# A minibinder for the strands and loops of a DUF2442 protein

The surface this binder covers is a patch of strands and loops with a helix alongside, mixing acidic side chains, hydrophobic spots and a pair of arginines. It belongs to a DUF2442 domain-containing protein from Pseudomonadota, which the 68-residue minibinder meets with two helices. All structures and binding outcomes here are computed predictions, not measurements.

Target sequence: MIKLKSTESKDGYRLLLHFSDNTCGTYDFTPFIEAATEMTTPLSDPPFFSRYFIELGALAWPNGFDLSAESLHRRLQESGGLRNNAEAA

Starting binder: SRRERLFAGSLARSKRRYQELVARGASEAELERFLEYKVAQAAKEIGEPYGELFRRLFREFMEEVARQ

Predicted starting complex, target first:
Amino acid sequence: MIKLKSTESKDGYRLLLHFSDNTCGTYDFTPFIEAATEMTTPLSDPPFFSRYFIELGALAWPNGFDLSAESLHRRLQESGGLRNNAEAA
Amino acid sequence: SRRERLFAGSLARSKRRYQELVARGASEAELERFLEYKVAQAAKEIGEPYGELFRRLFREFMEEVARQ
């Protein structure tokens, strides 16, 4: 099962995600914010966005919005943004 | 199965978040919006039957918390 190992902030609403299968990729959360749901609207506030954390291998925010590592991994793979960590190092 | 593992993970995370939301004084409306979000997420990301299963199991959990 794929888990999120670590996450690093980038500029804007972008996070560099490192996965348990030694892949990584930068995901842009702007589309979630633009969807403007009750759960995603708080992410538009940069201080709140920065309060992300890893919970049981998933990416989470204090209001309960979360995304599984498997979902994030699939989204990056489909967009061509998933890289091997060895290549990045 | 993969779906069962994803469901168990979502349920476990949601229970932790719910207790934190209650501890910080979240309103009934906030807690209900949280539940509906997690139900919809389970249905969409795992499969349609898992949305209603999540709702049923999570309401049981909420009742247990309220009895404490």

Each step makes substitutions in the best design so far and is compared with it.

## The first helix and its neighbors

What does Arg5Glu do to a first-helix position resting against the target's Met1? Predicted affinity is higher, and the substitution is kept. Glutamate also rests against Met1, so the contacts don't explain the gain.

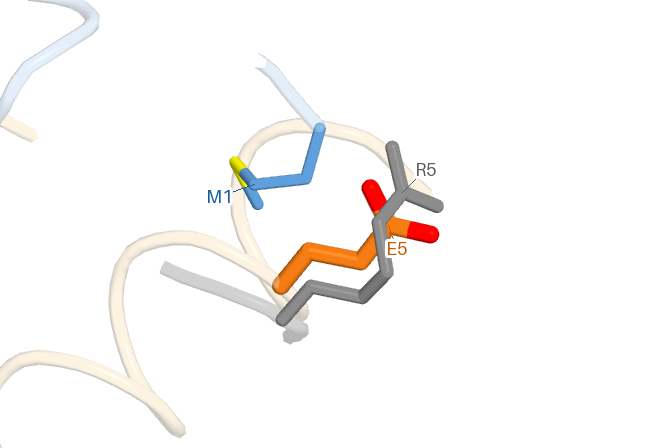
Arg5Glu beside target Met1, with the old side chain gray, the new one orange and the target residue blue. Here and below, any dashes link polar atoms that lie close in one sampled model; only those that persist from model to model count as bonds in the text.

Binder Arg17 lies against target Phe53 and Gly64 and forms a salt bridge with Glu55, so how does Arg17Ala fare? It outperforms by a wide margin in silico and is carried forward. Alanine only grazes Gly64, but binder Phe34 now reaches target Met39, and binder Lys38 hydrogen-bonds to Gly64's backbone. Binder Tyr37 loses its bond to target Asp66's backbone. Removing a bulky side chain may let the helices settle better.

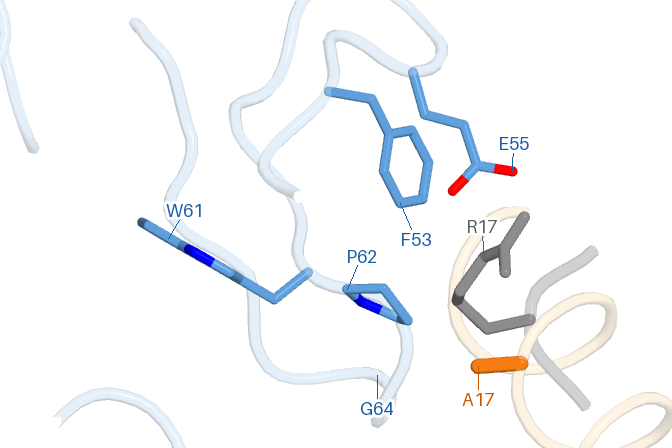
Arg17Ala with target Phe53, Glu55 and Gly64.

What about Leu21Lys, at a position without steady contact, plus Phe34Tyr, where the second helix meets target Met39 and Gly64? The pair is superior by the score, and both stay. Lys21 hydrogen-bonds to target Asn63's backbone, while Tyr34 preserves the ring's packing. Binder Tyr37 regains its backbone bond as Lys38 loses its own. Either substitution could be responsible.

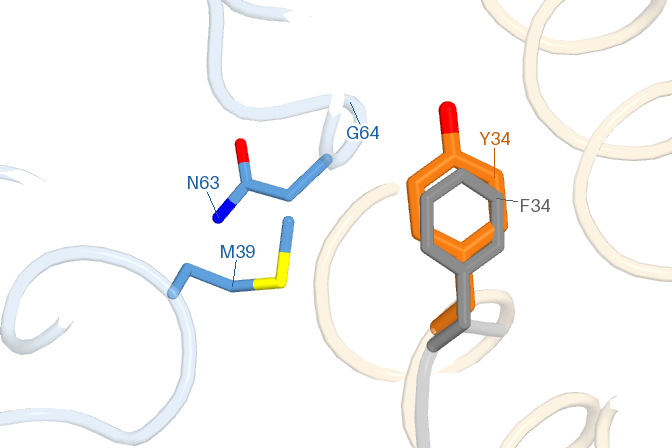
Phe34Tyr with target Met39, Asn63 and Gly64.

## Around the target's Met39 and Asp66

Binder Arg33 pairs with target Glu38, and Tyr34 sits on target Met39 and Gly64: what follows from Arg33Ile with Tyr34Phe? Predicted affinity is far lower. No reliable pose emerges; losing the salt bridge is a plausible cause, though the missing hydroxyl may contribute.

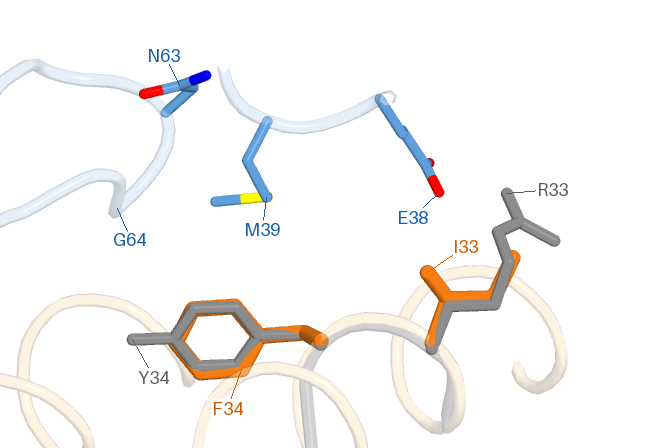
Arg33Ile and Tyr34Phe overlaid on the earlier pose, near target Glu38, Met39 and Gly64.

How does Arg13Glu fare, given that this first-helix arginine lies across target Glu55, Leu56 and Ala58 and pairs with Asp66? It is expected to be a much weaker binder. Its placement is uncertain, probably because a negative charge now faces two acidic residues.

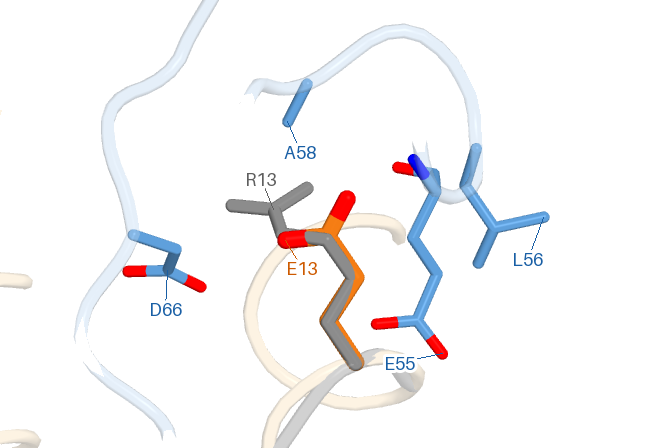
Arg13Glu overlaid on the earlier pose, with target Glu55, Leu56, Ala58 and Asp66.

What if Lys21Gln alters the contact with target Asn63 while Tyr34Phe alters the ring on target Met39 and Gly64? This variant underperforms in silico. Gln21 merely brushes Asn63, Phe34 retains only Met39, and binder Tyr37 loses its backbone bond while Lys38 recovers one. The lysine, the tyrosine or both may help seat the binder.

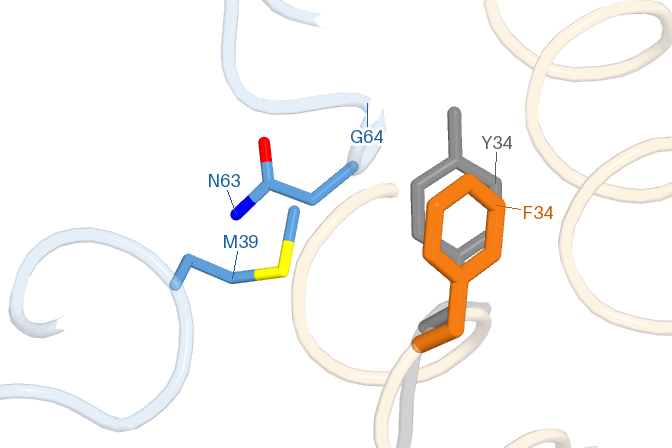
Tyr34Phe with target Met39, Asn63 and Gly64.

What comes of Glu5Met, beside target Met1, together with Tyr34Glu, over target Met39 and Gly64? The result is far inferior by the score. There is no dependable structure to inspect, but trading an aromatic ring for an acid near target Glu38 seems the likelier problem.

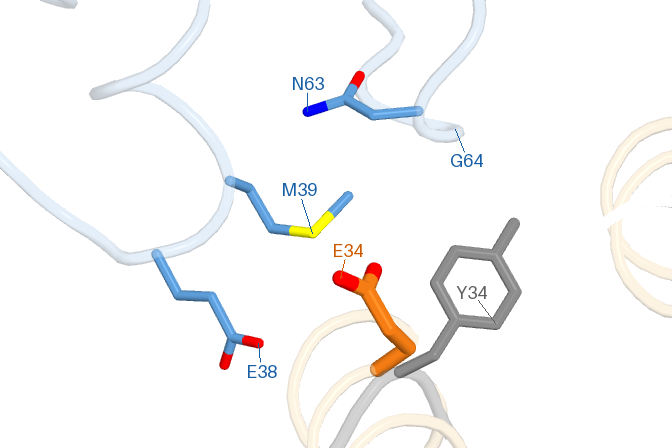
Tyr34Glu overlaid on the earlier pose, near target Glu38, Met39 and Gly64.

## The target's helix and Asn63 loop

On the second helix, Glu45 forms salt bridges with target Arg74 and Arg75; what does Glu45Lys do? Predicted affinity is much lower. Lys45 finds no steady partner, the binder shifts, and its Tyr37 loses contact with target Phe65 and the Asp66 backbone. Repulsion from the arginines is a reasonable explanation.

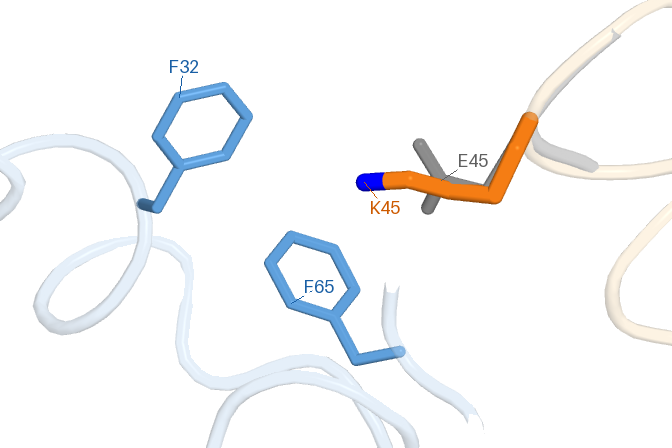
Glu45Lys with the old binder overlaid on the new pose, showing target Phe32 and Phe65.

And Lys21Arg, which exchanges the positive side chain bonded to target Asn63's backbone for another? It underperforms badly in silico. Arginine makes the same hydrogen bond, so the contacts leave this large drop unexplained.

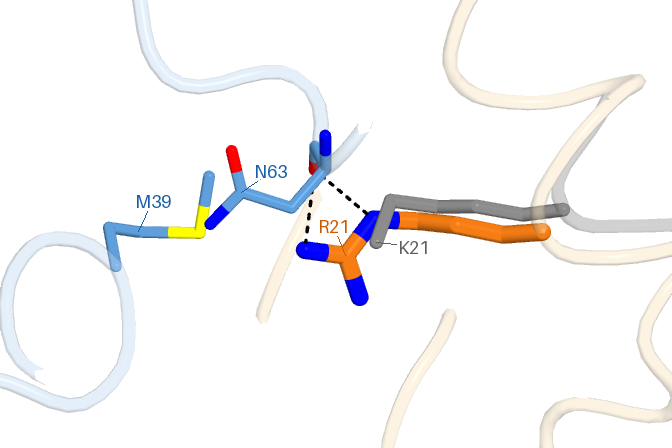
Lys21Arg with target Met39 and Asn63.

## The strands and the adjoining methionine

Binder Arg13 reaches across the strands to target Asp66, and Arg16 pairs with target Glu55: how do Arg13Asn and Arg16Tyr fare together? A far weaker binder is expected. The complex cannot be modelled with confidence. Removing two positive charges from an acidic surface probably hurts, though their shares can't be separated.

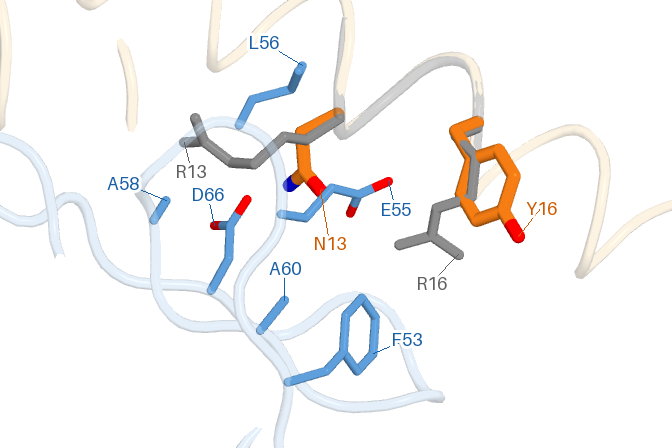
Arg13Asn and Arg16Tyr overlaid on the earlier pose, with target Glu55, Leu56 and Asp66.

What happens when Glu5Asp shortens the side chain on target Met1 and Tyr34Gln replaces the ring on target Met39 and Gly64? By the score, the pair is far inferior. Asp5 and binder Leu6 let go of Met1, which binder Arg2 picks up. Gln34 holds only Met39, and binder Tyr37 loses its backbone bond. Looser packing at either site could account for it.

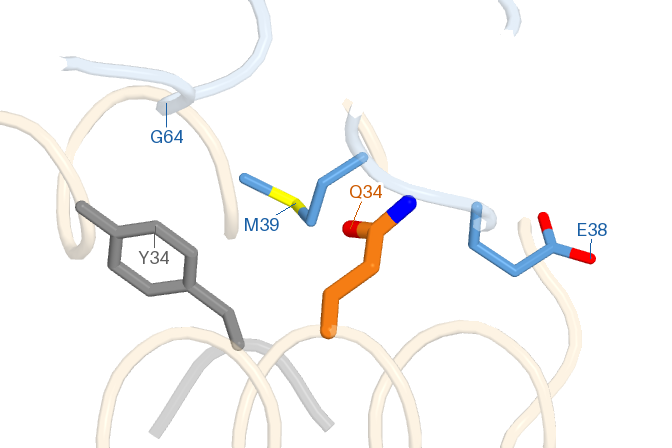
Tyr34Gln with target Glu38, Met39 and Gly64.

Binder Tyr37 nestles against target Met39 and Phe65 and hydrogen-bonds to Asp66's backbone, so what does Tyr37Phe change? Predicted affinity falls sharply, and no trustworthy pose remains. Only the hydroxyl is removed, suggesting that it matters here. Its bond may not be the whole story, since the Arg17Ala design improves without it.

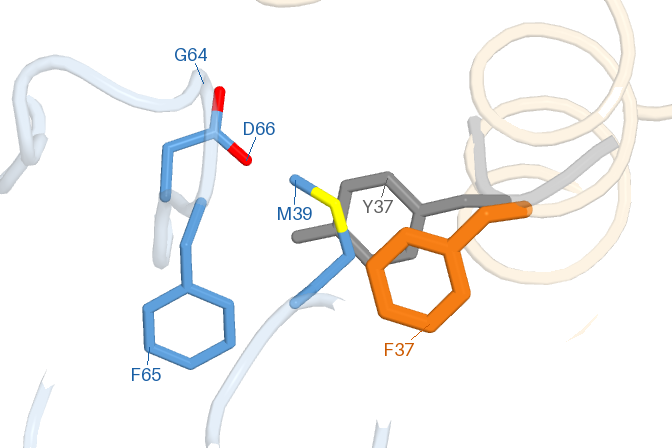
Tyr37Phe overlaid on the earlier pose, with target Met39, Phe65 and Asp66.

How does Arg13Lys do at the position that spans target Glu55, Leu56 and Ala58 and pairs with Asp66? It greatly underperforms in silico, with no clear placement. Charge alone appears insufficient: arginine's longer reach and flat, hydrogen-bonding guanidinium group probably suit this site.

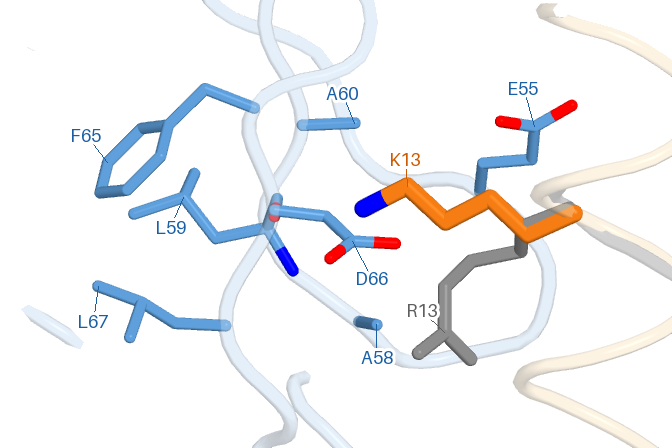
Arg13Lys overlaid on the earlier pose, with target Glu55, Ala58 and Asp66.

Binder Lys38 forms a salt bridge with target Asp66, and Gln41 bonds to that residue's side chain and backbone; what of Lys38Ile with Gln41Leu? The variant is expected to bind much more weakly. Its pose is unresolved, but these hydrocarbon side chains could cover the aspartate without satisfying its polar groups. Neither substitution is tested alone.

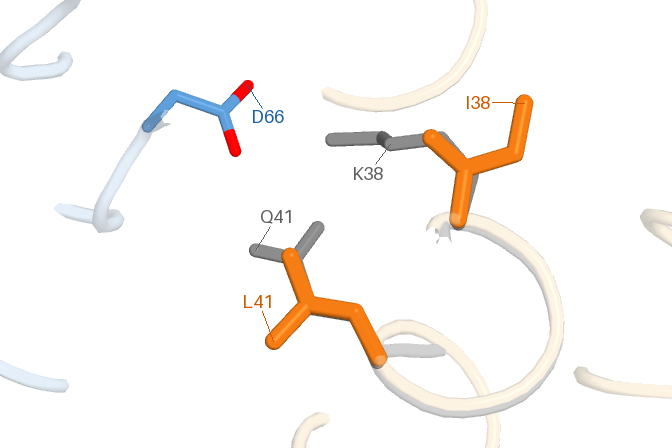
Lys38Ile and Gln41Leu overlaid on the earlier pose, beside target Asp66.

What does Tyr37Gln do where the ring meets target Met39, Phe65 and the Asp66 backbone? Predicted affinity is far lower. Glutamine keeps only Met39, and binder Glu30 ends up near the like-charged target Glu38. A polar tip apparently cannot stand in for tyrosine's length and ring.

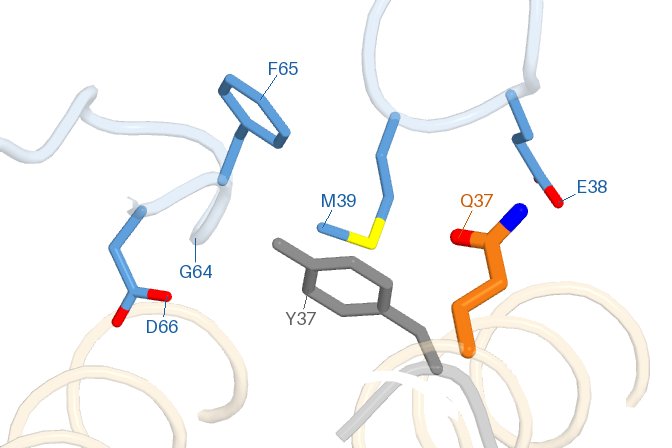
Tyr37Gln with target Glu38, Met39, Phe65 and Asp66.

## The rim and the center

What is the effect of Glu45Asp, which shortens the acid paired with target Arg74 and Arg75? Predicted affinity is about the same, and the best design so far keeps glutamate. Asp45 makes no steady contact, and binder Lys44 comes near Arg75. The salt bridges thus seem dispensable, which points to the added positive charge as the trouble with Glu45Lys.

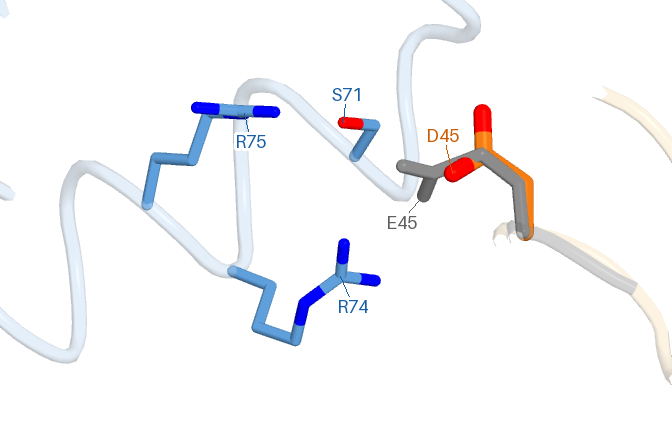
Glu45Asp with target Ser71, Arg74 and Arg75.

How does Glu20Ala, at a position just skimming target Pro62, combine with Tyr37Phe, over target Met39, Phe65 and Asp66? The combination is far inferior by the score and yields no convincing pose. Tyr37Phe does this alone, so little can be concluded about Glu20Ala.

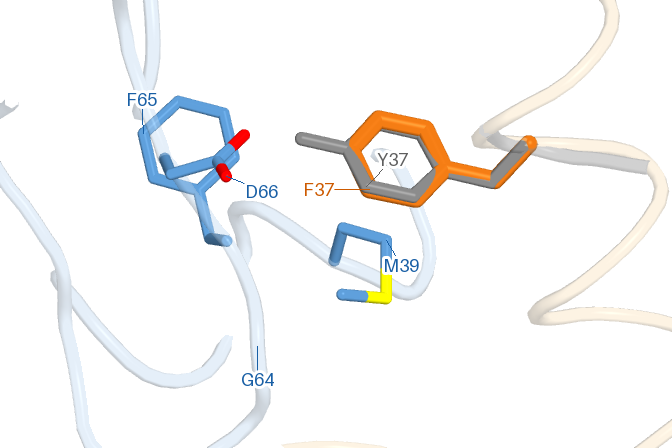
Tyr37Phe overlaid on the earlier pose, near target Met39, Gly64, Phe65 and Asp66.

## What this surface wants from a binder

The best design overall carries Arg5Glu, Arg17Ala, Leu21Lys and Phe34Tyr, and its predicted affinity is far higher than the starting binder's.

Its sequence: SRREELFAGSLARSKRAYQEKVARGASEAELERYLEYKVAQAAKEIGEPYGELFRRLFREFMEEVARQ

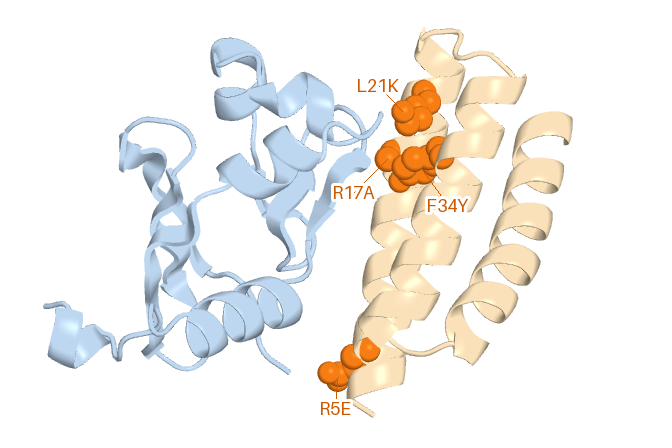
The whole complex, with the target pale blue, the binder pale orange and side chains that differ from the start as orange spheres.

The predictions favor a binder that surrounds target Asp66 with polar partners: Arg13 from the first helix, and Tyr37, Lys38 and Gln41 from the second. The evidence is clearest for arginine at 13 and tyrosine at 37, where even lysine and phenylalanine, respectively, fall far short. Lys38 and Gln41 are supported as a pair.

Around that center, they favor a small residue at binder position 17, glutamate over arginine at 5, and lysine over arginine at 21. Tyr34 on target Met39 and Gly64, and binder Arg16 and Arg33 facing target acids, also look worth keeping, although they change only alongside other residues. Binder position 45 accepts either acid.

The changes to avoid, by these predictions, are placing like charges opposite the target's acidic strands or its arginine pair, replacing Asp66's polar partners with hydrophobic ones, and assuming that a chemically similar side chain will do the same job.